Designing an antibody Fv against XapR

The target is XapR, a helix-turn-helix transcriptional regulator from Companilactobacillus bobalius, and the sequence used here may be only one domain of it. The site spans two helices and the loop between them, offering a mixture of charged side chains, hydrophobic side chains and exposed backbone.

Target sequence: MELRVLRYFQAVASELNFSRAAEKLHVSQPTISRQLKDLEDEVGVTLIKRGGRSIELTSEGEYFSNQVNQILALTDKTLDNM

Starting Fv: VH: QVQLQESGPGLVKPSETLSLTCTVSGGSSIIFPQIYGWIRQPPGKGLEWIGSIDTRGNTNYNPSLKSRVTISVDTSKNQFSLKMNSMTAADTAVYYCARINIYIPGKDSDPRDHYLAYWGQGTLVTVSS VL: QSALTQPPSVSGAPGQRVAISCTGSSADIGAGYAVHWYQQLPRTAPKLLIYGNDERPSGVPDRFSGSQSGTSASLVITGLQPEDEADYFCQSNDAINKAIVFGTGTKVTVL

All structures and outcomes here come from a structural model, so they are plausible predictions that no measurement has verified. Binder residues carry the label VH or VL, and unlabelled residues belong to the target. Numbering runs sequentially along each chain. Each design is built on the best one so far, the incumbent, and compared with it.

Is VH N101Y, in CDR-H3, harmful or helpful to the complex?

Result: Very harmful, by prediction. The asparagine hydrogen-bonds to D41 and sits against G44, whereas with tyrosine the Fv cannot be placed reliably. A large ring probably does not fit so near the target's backbone. The starting design remains the incumbent.

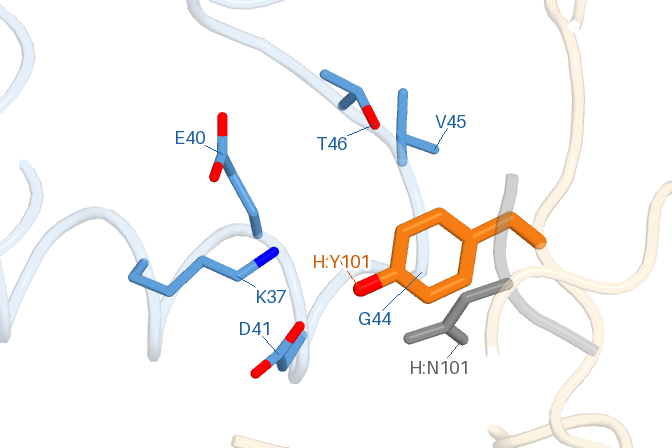
VH N101Y near D41 and G44, with the old side chain gray, the new one orange and target residues blue. Only one of the repeated predictions is pictured each time, with dashes for its possible hydrogen bonds; the description keeps to bonds found in a majority of the models.

Claim: VH I31F, in CDR-H1, makes a better binder than the incumbent. Agree or disagree?

Result: Agree, it is predicted to bind better. Isoleucine rests on F64, while phenylalanine also reaches M1, Q67 and I71. The broad ring likely buries more of this largely hydrophobic surface. The mutation is carried forward.

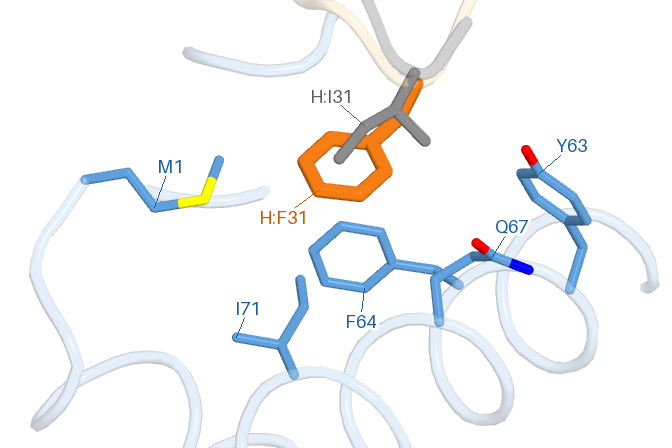
VH I31F with M1, F64, Q67 and I71 of the target.

Does the VH I104L design, altered in CDR-H3, bind less well than the incumbent?

Result: Yes, far less well in the model, and it is dropped. Isoleucine lies against T46 and T58, and its backbone hydrogen-bonds to T46. Leucine yields no dependable complex to inspect. Since the two are equal in size, shape may matter here: isoleucine branches next to the backbone, which favors an extended chain.

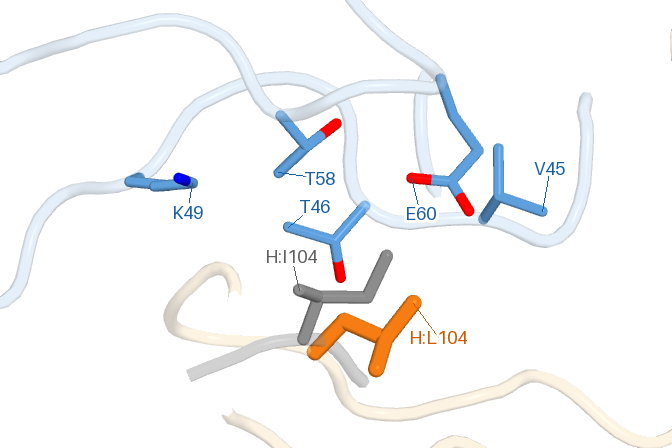
VH I104L beside target residues T46 and T58.

Would VH I104Q, at the same position, strengthen the Fv's grip?

Result: No, it weakens the predicted grip, so isoleucine stays. Glutamine keeps the backbone hydrogen bond to T46 but gives up the packing against T46 and T58. A flexible polar chain seems a poor partner for the threonines' methyl groups.

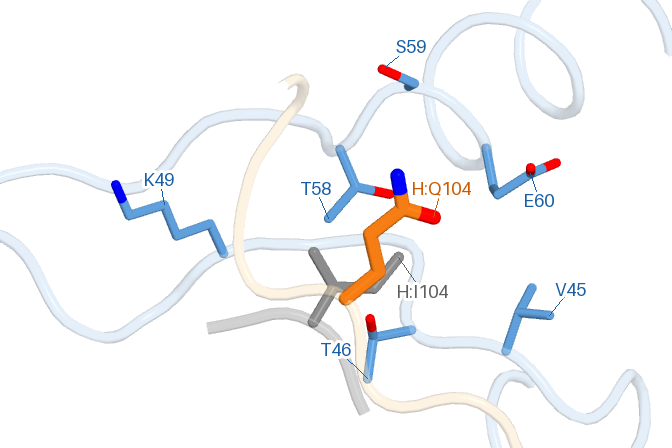
VH I104Q with T46, T58 and E60 of the target.

Is VH G106D, further along CDR-H3, harmful or helpful?

Result: Harmful, the model predicts, and the incumbent stands. Glycine only grazes K49, while aspartate settles against G51. That added contact does not explain the decline, though bringing a charge to the interface without a salt bridge may carry a cost.

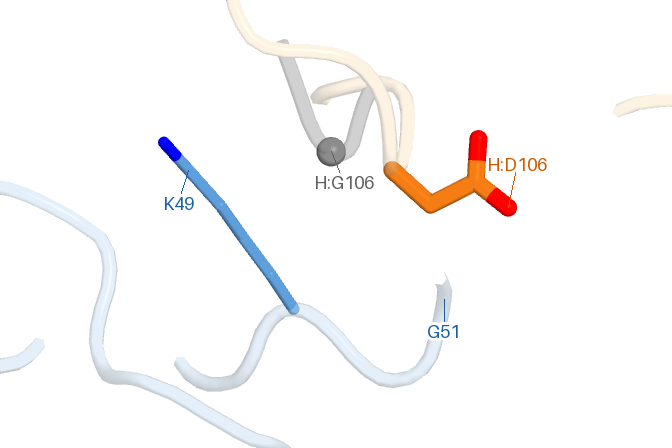
VH G106D near target residues K49 and G51.

Claim: VH F32V, in CDR-H1, improves on the incumbent. Agree or disagree?

Result: Disagree; its computed binding is worse. Phenylalanine nestles among V43, V45, L47, E60, Y63 and F64, of which valine reaches only V45, probably leaving a hydrophobic pocket underfilled. Nearby, VH F31 trades M1 and I71 for Y63. VH I102 loses a hydrogen bond to T46 and VH D108 approaches the like-charged E56, although VH N101 gains a bond to the D41 backbone. Phenylalanine is kept.

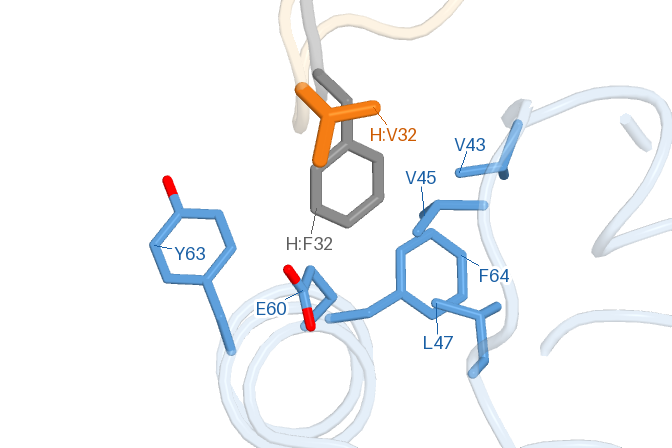
VH F32V among target residues V43, V45, L47, Y63 and F64.

Does a design combining VH N101A, VH Y103F and VH P105Y, all in CDR-H3, bind less well than the incumbent?

Result: Yes, it is expected to bind far less well and is set aside. No trustworthy arrangement of the complex emerges. Alanine cannot make the asparagine's side-chain hydrogen bond to D41, while VH Y103 and VH P105 originally just brush T46 and K49, respectively. This design alone cannot apportion the blame.

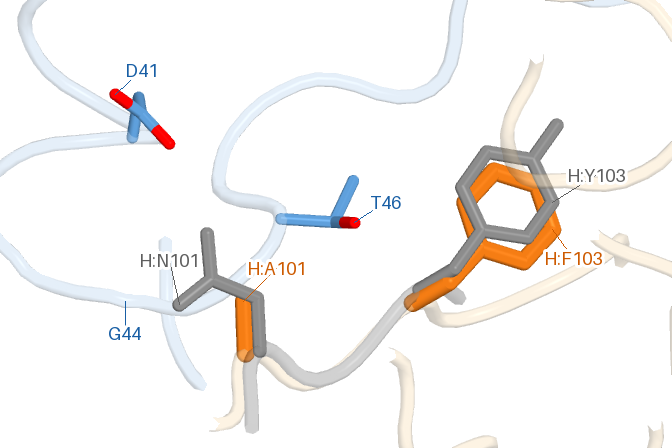
VH N101A and VH Y103F with target residues D41, G44 and T46.

Would VH G106S tighten the hold of CDR-H3 on the target?

Result: Yes, it strengthens predicted binding. In place of glycine's glancing contact with K49, serine hydrogen-bonds to the backbone of R50 and G51. A small, neutral side chain able to donate a hydrogen bond may suit this loop in a way aspartate does not. This design becomes the incumbent.

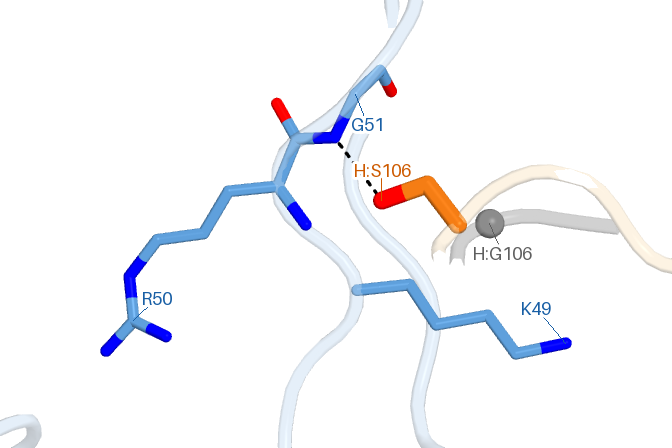
VH G106S alongside K49, R50 and G51 of the target.

Taken together, are VH I102V and VH D110K in CDR-H3 and VL P57R in CDR-L2 harmful or helpful?

Result: Helpful, by prediction, and all three are carried forward. VL R57 forms a salt bridge with D41, where proline has no lasting contact. VH V102 preserves isoleucine's backbone pairing with G44 and T46 and its packing against V45, and neither residue at VH 110 engages the target steadily. VH S29 also comes to rest on V43. The salt bridge is a plausible source of the gain, but no mutation is tested alone.

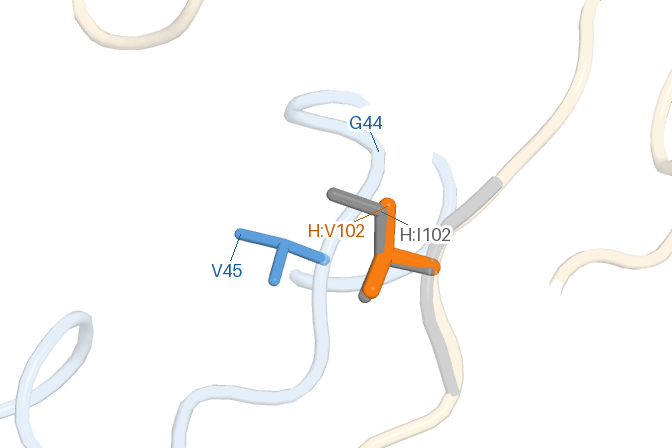
VH I102V next to target residues G44 and V45.

Claim: VH F31V in CDR-H1, with VH I104V and VH Y118T in CDR-H3, makes a better binder. Agree or disagree?

Result: Disagree; modelled binding is worse, and none is adopted. VH V31 touches Y63 and F64 but misses M1, Q67 and I71. VH V104 holds T46 and T58 but loses V45 and E60, which isoleucine reaches in the incumbent. VH T118 gives up the tyrosine's hydrogen bond and packing with D41, and VH N101 loses its bond to the D41 backbone. Each smaller side chain covers less target, so any could contribute.

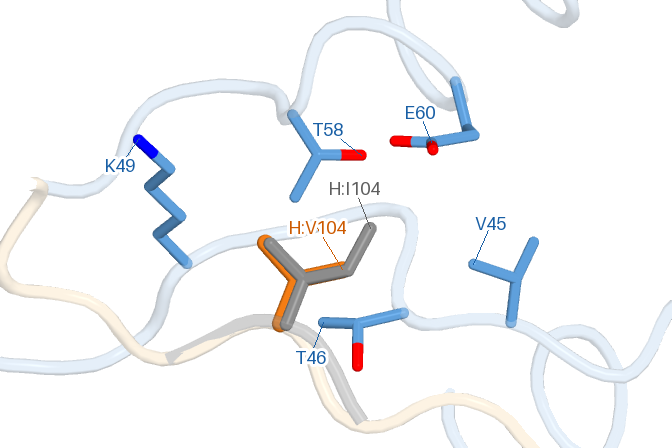
VH I104V with V45, T46, T58 and E60 of the target.

Does the design with VH Q34G in CDR-H1, plus VH R99K and VH D108Y in CDR-H3, bind less well?

Result: Yes, predicted binding falls sharply, and the incumbent stays. In the incumbent, VH Q34 hydrogen-bonds to the backbone of V43, VH R99 does so to that of D41 and E42, and VH D108 forms a salt bridge with K49. The mutant's placement is too uncertain to read. Glycine removes the amide, lysine lacks arginine's spread of donors and tyrosine removes the charge, but their separate costs are unknown.

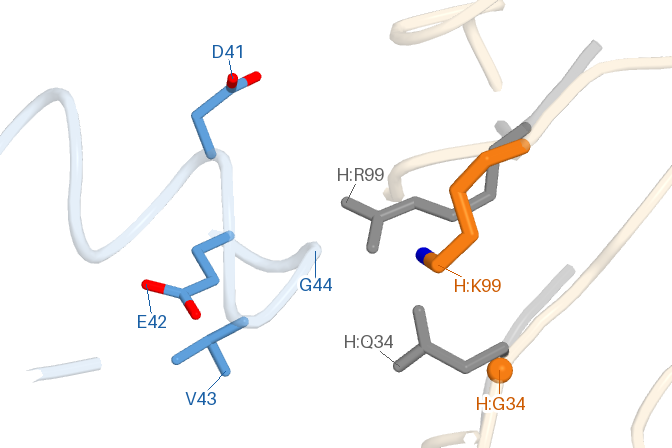
VH R99K and VH Q34G near target residues D41, E42 and V43.

Would VH S29V, in CDR-H1, strengthen the grip?

Result: No, computed binding stays roughly where it is. Serine leans on V43, while valine makes no consistent contact, which suggests that this interaction contributes little. Serine is retained.

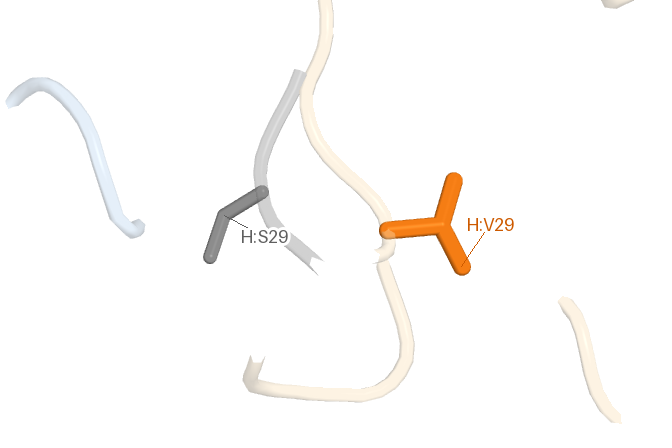
VH S29V, with the old binder overlaid on the new pose and no target residue near enough to draw.

Is VH P105Y on its own harmful or helpful?

Result: Very harmful in the model, so this CDR-H3 proline stays. Both residues merely skim K49, but with tyrosine the neighboring VH S106 loses its hydrogen bond to G51. The contacts change little for so large a drop; proline's rigid ring may hold the loop in shape. This mutation could be enough to account for the earlier triple design containing it.

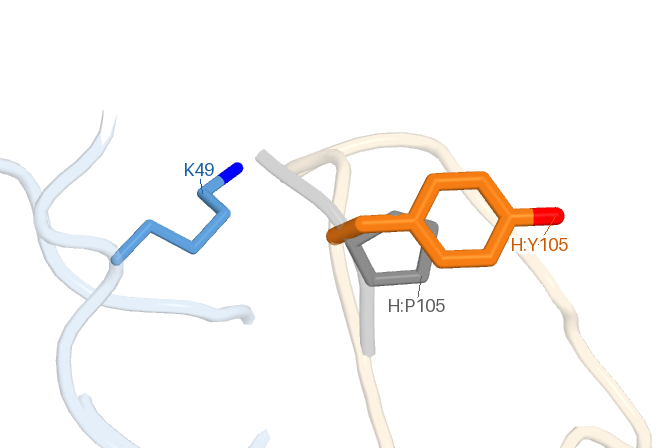
VH P105Y beside target residue K49.

Claim: VH F32N, in CDR-H1, binds better than the incumbent. Agree or disagree?

Result: Disagree; it is predicted to bind worse and is discarded. Asparagine makes only faint contact with V43 and V45 in the pocket that phenylalanine fills, and VH S29 slips off V43. As valine also falls short, the pocket appears to need bulk as well as hydrophobicity.

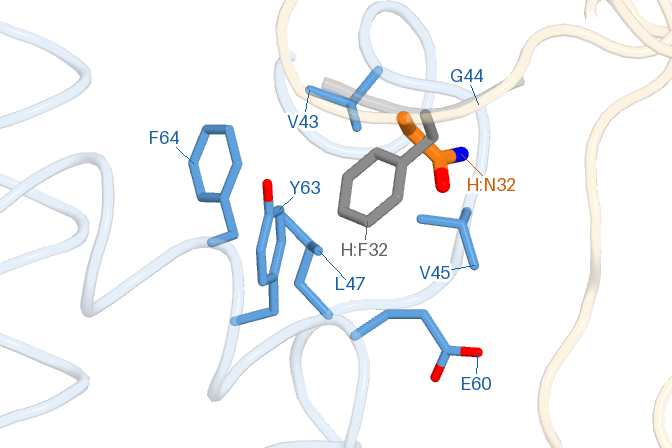
VH F32N among V43, V45, L47, Y63 and F64 of the target.

Does the VL E55N design, altered in CDR-L2, bind less well than the incumbent?

Result: No, it is expected to bind about as well, and the incumbent is unchanged. Glutamate's salt bridge with K37 gives way to a marginal contact. The pair may gain little over what each charge gets from water.

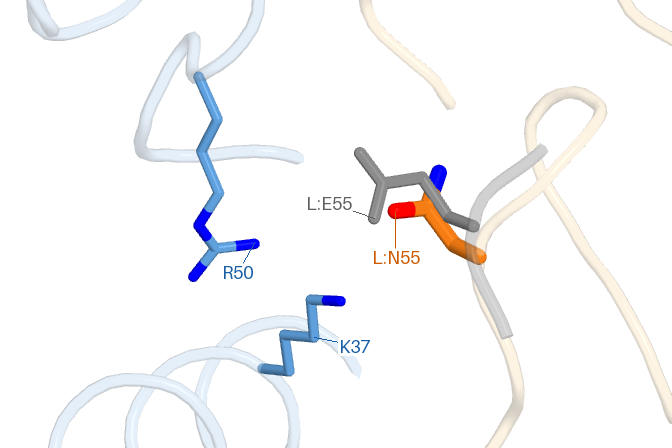
VL E55N with target residues K37 and R50.

Would VL R57E, also in CDR-L2, strengthen the Fv's hold?

Result: No, it greatly weakens the predicted hold, and arginine stays. The salt bridge with D41 is replaced by two negative charges close together, and VH S29 loses contact with V43. Repulsion is the likely cause, although a charge reversal cannot show how much the salt bridge itself is worth.

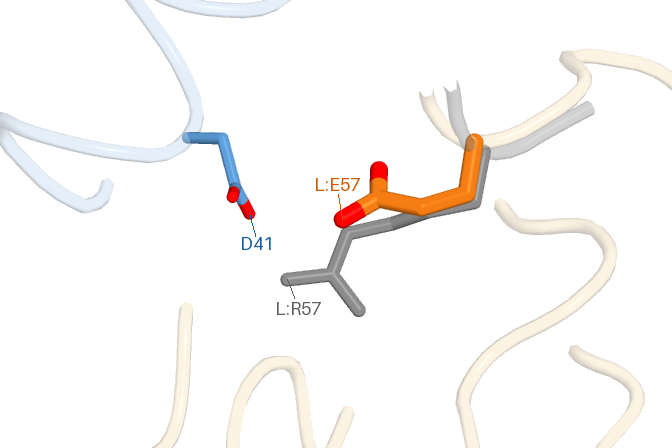
VL R57E beside target residue D41.

The best design overall carries VH I31F, VH I102V, VH G106S, VH D110K and VL P57R. It is predicted to bind far better than the starting Fv, and its interface is modelled with confidence.

Final Fv: VH: QVQLQESGPGLVKPSETLSLTCTVSGGSSIFFPQIYGWIRQPPGKGLEWIGSIDTRGNTNYNPSLKSRVTISVDTSKNQFSLKMNSMTAADTAVYYCARINVYIPSKDSKPRDHYLAYWGQGTLVTVSS VL: QSALTQPPSVSGAPGQRVAISCTGSSADIGAGYAVHWYQQLPRTAPKLLIYGNDERRSGVPDRFSGSQSGTSASLVITGLQPEDEADYFCQSNDAINKAIVFGTGTKVTVL

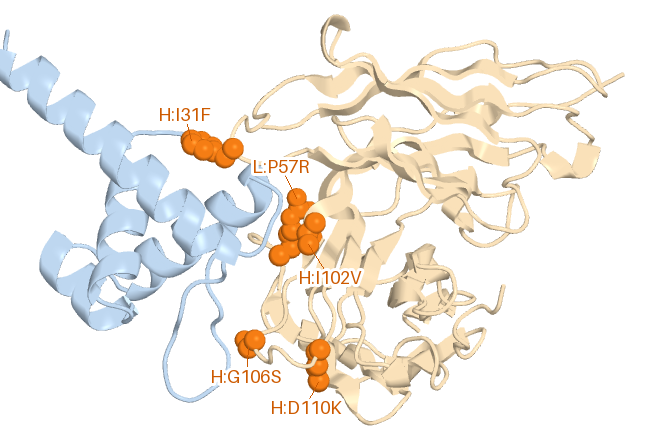
The whole final complex, with the target pale blue, the binder pale orange and side chains that differ from the start as orange spheres.

Against this target, the predictions favor large aromatic side chains in CDR-H1, with VH F32 filling the hydrophobic pocket and VH F31 covering the surface around F64. In CDR-H3 they favor backbone pairing with G44 and T46, supported by valine or isoleucine at VH 102 and isoleucine at VH 104, followed by proline at VH 105 and a small hydrogen-bonding serine at VH 106.

Around D41, they favor hydrogen-bond donors and positive charge: VH N101, VH Y118 and VL R57, with VH R99 and VH Q34 addressing the nearby backbone, although some of these are tested only in combination. VH 29 and VL 55 each tolerate the one substitution tried. The changes predicted to be worth avoiding are small residues at VH 32, tyrosine at VH 101 or VH 105, leucine or glutamine at VH 104, and negative charge at VH 106 or VL 57.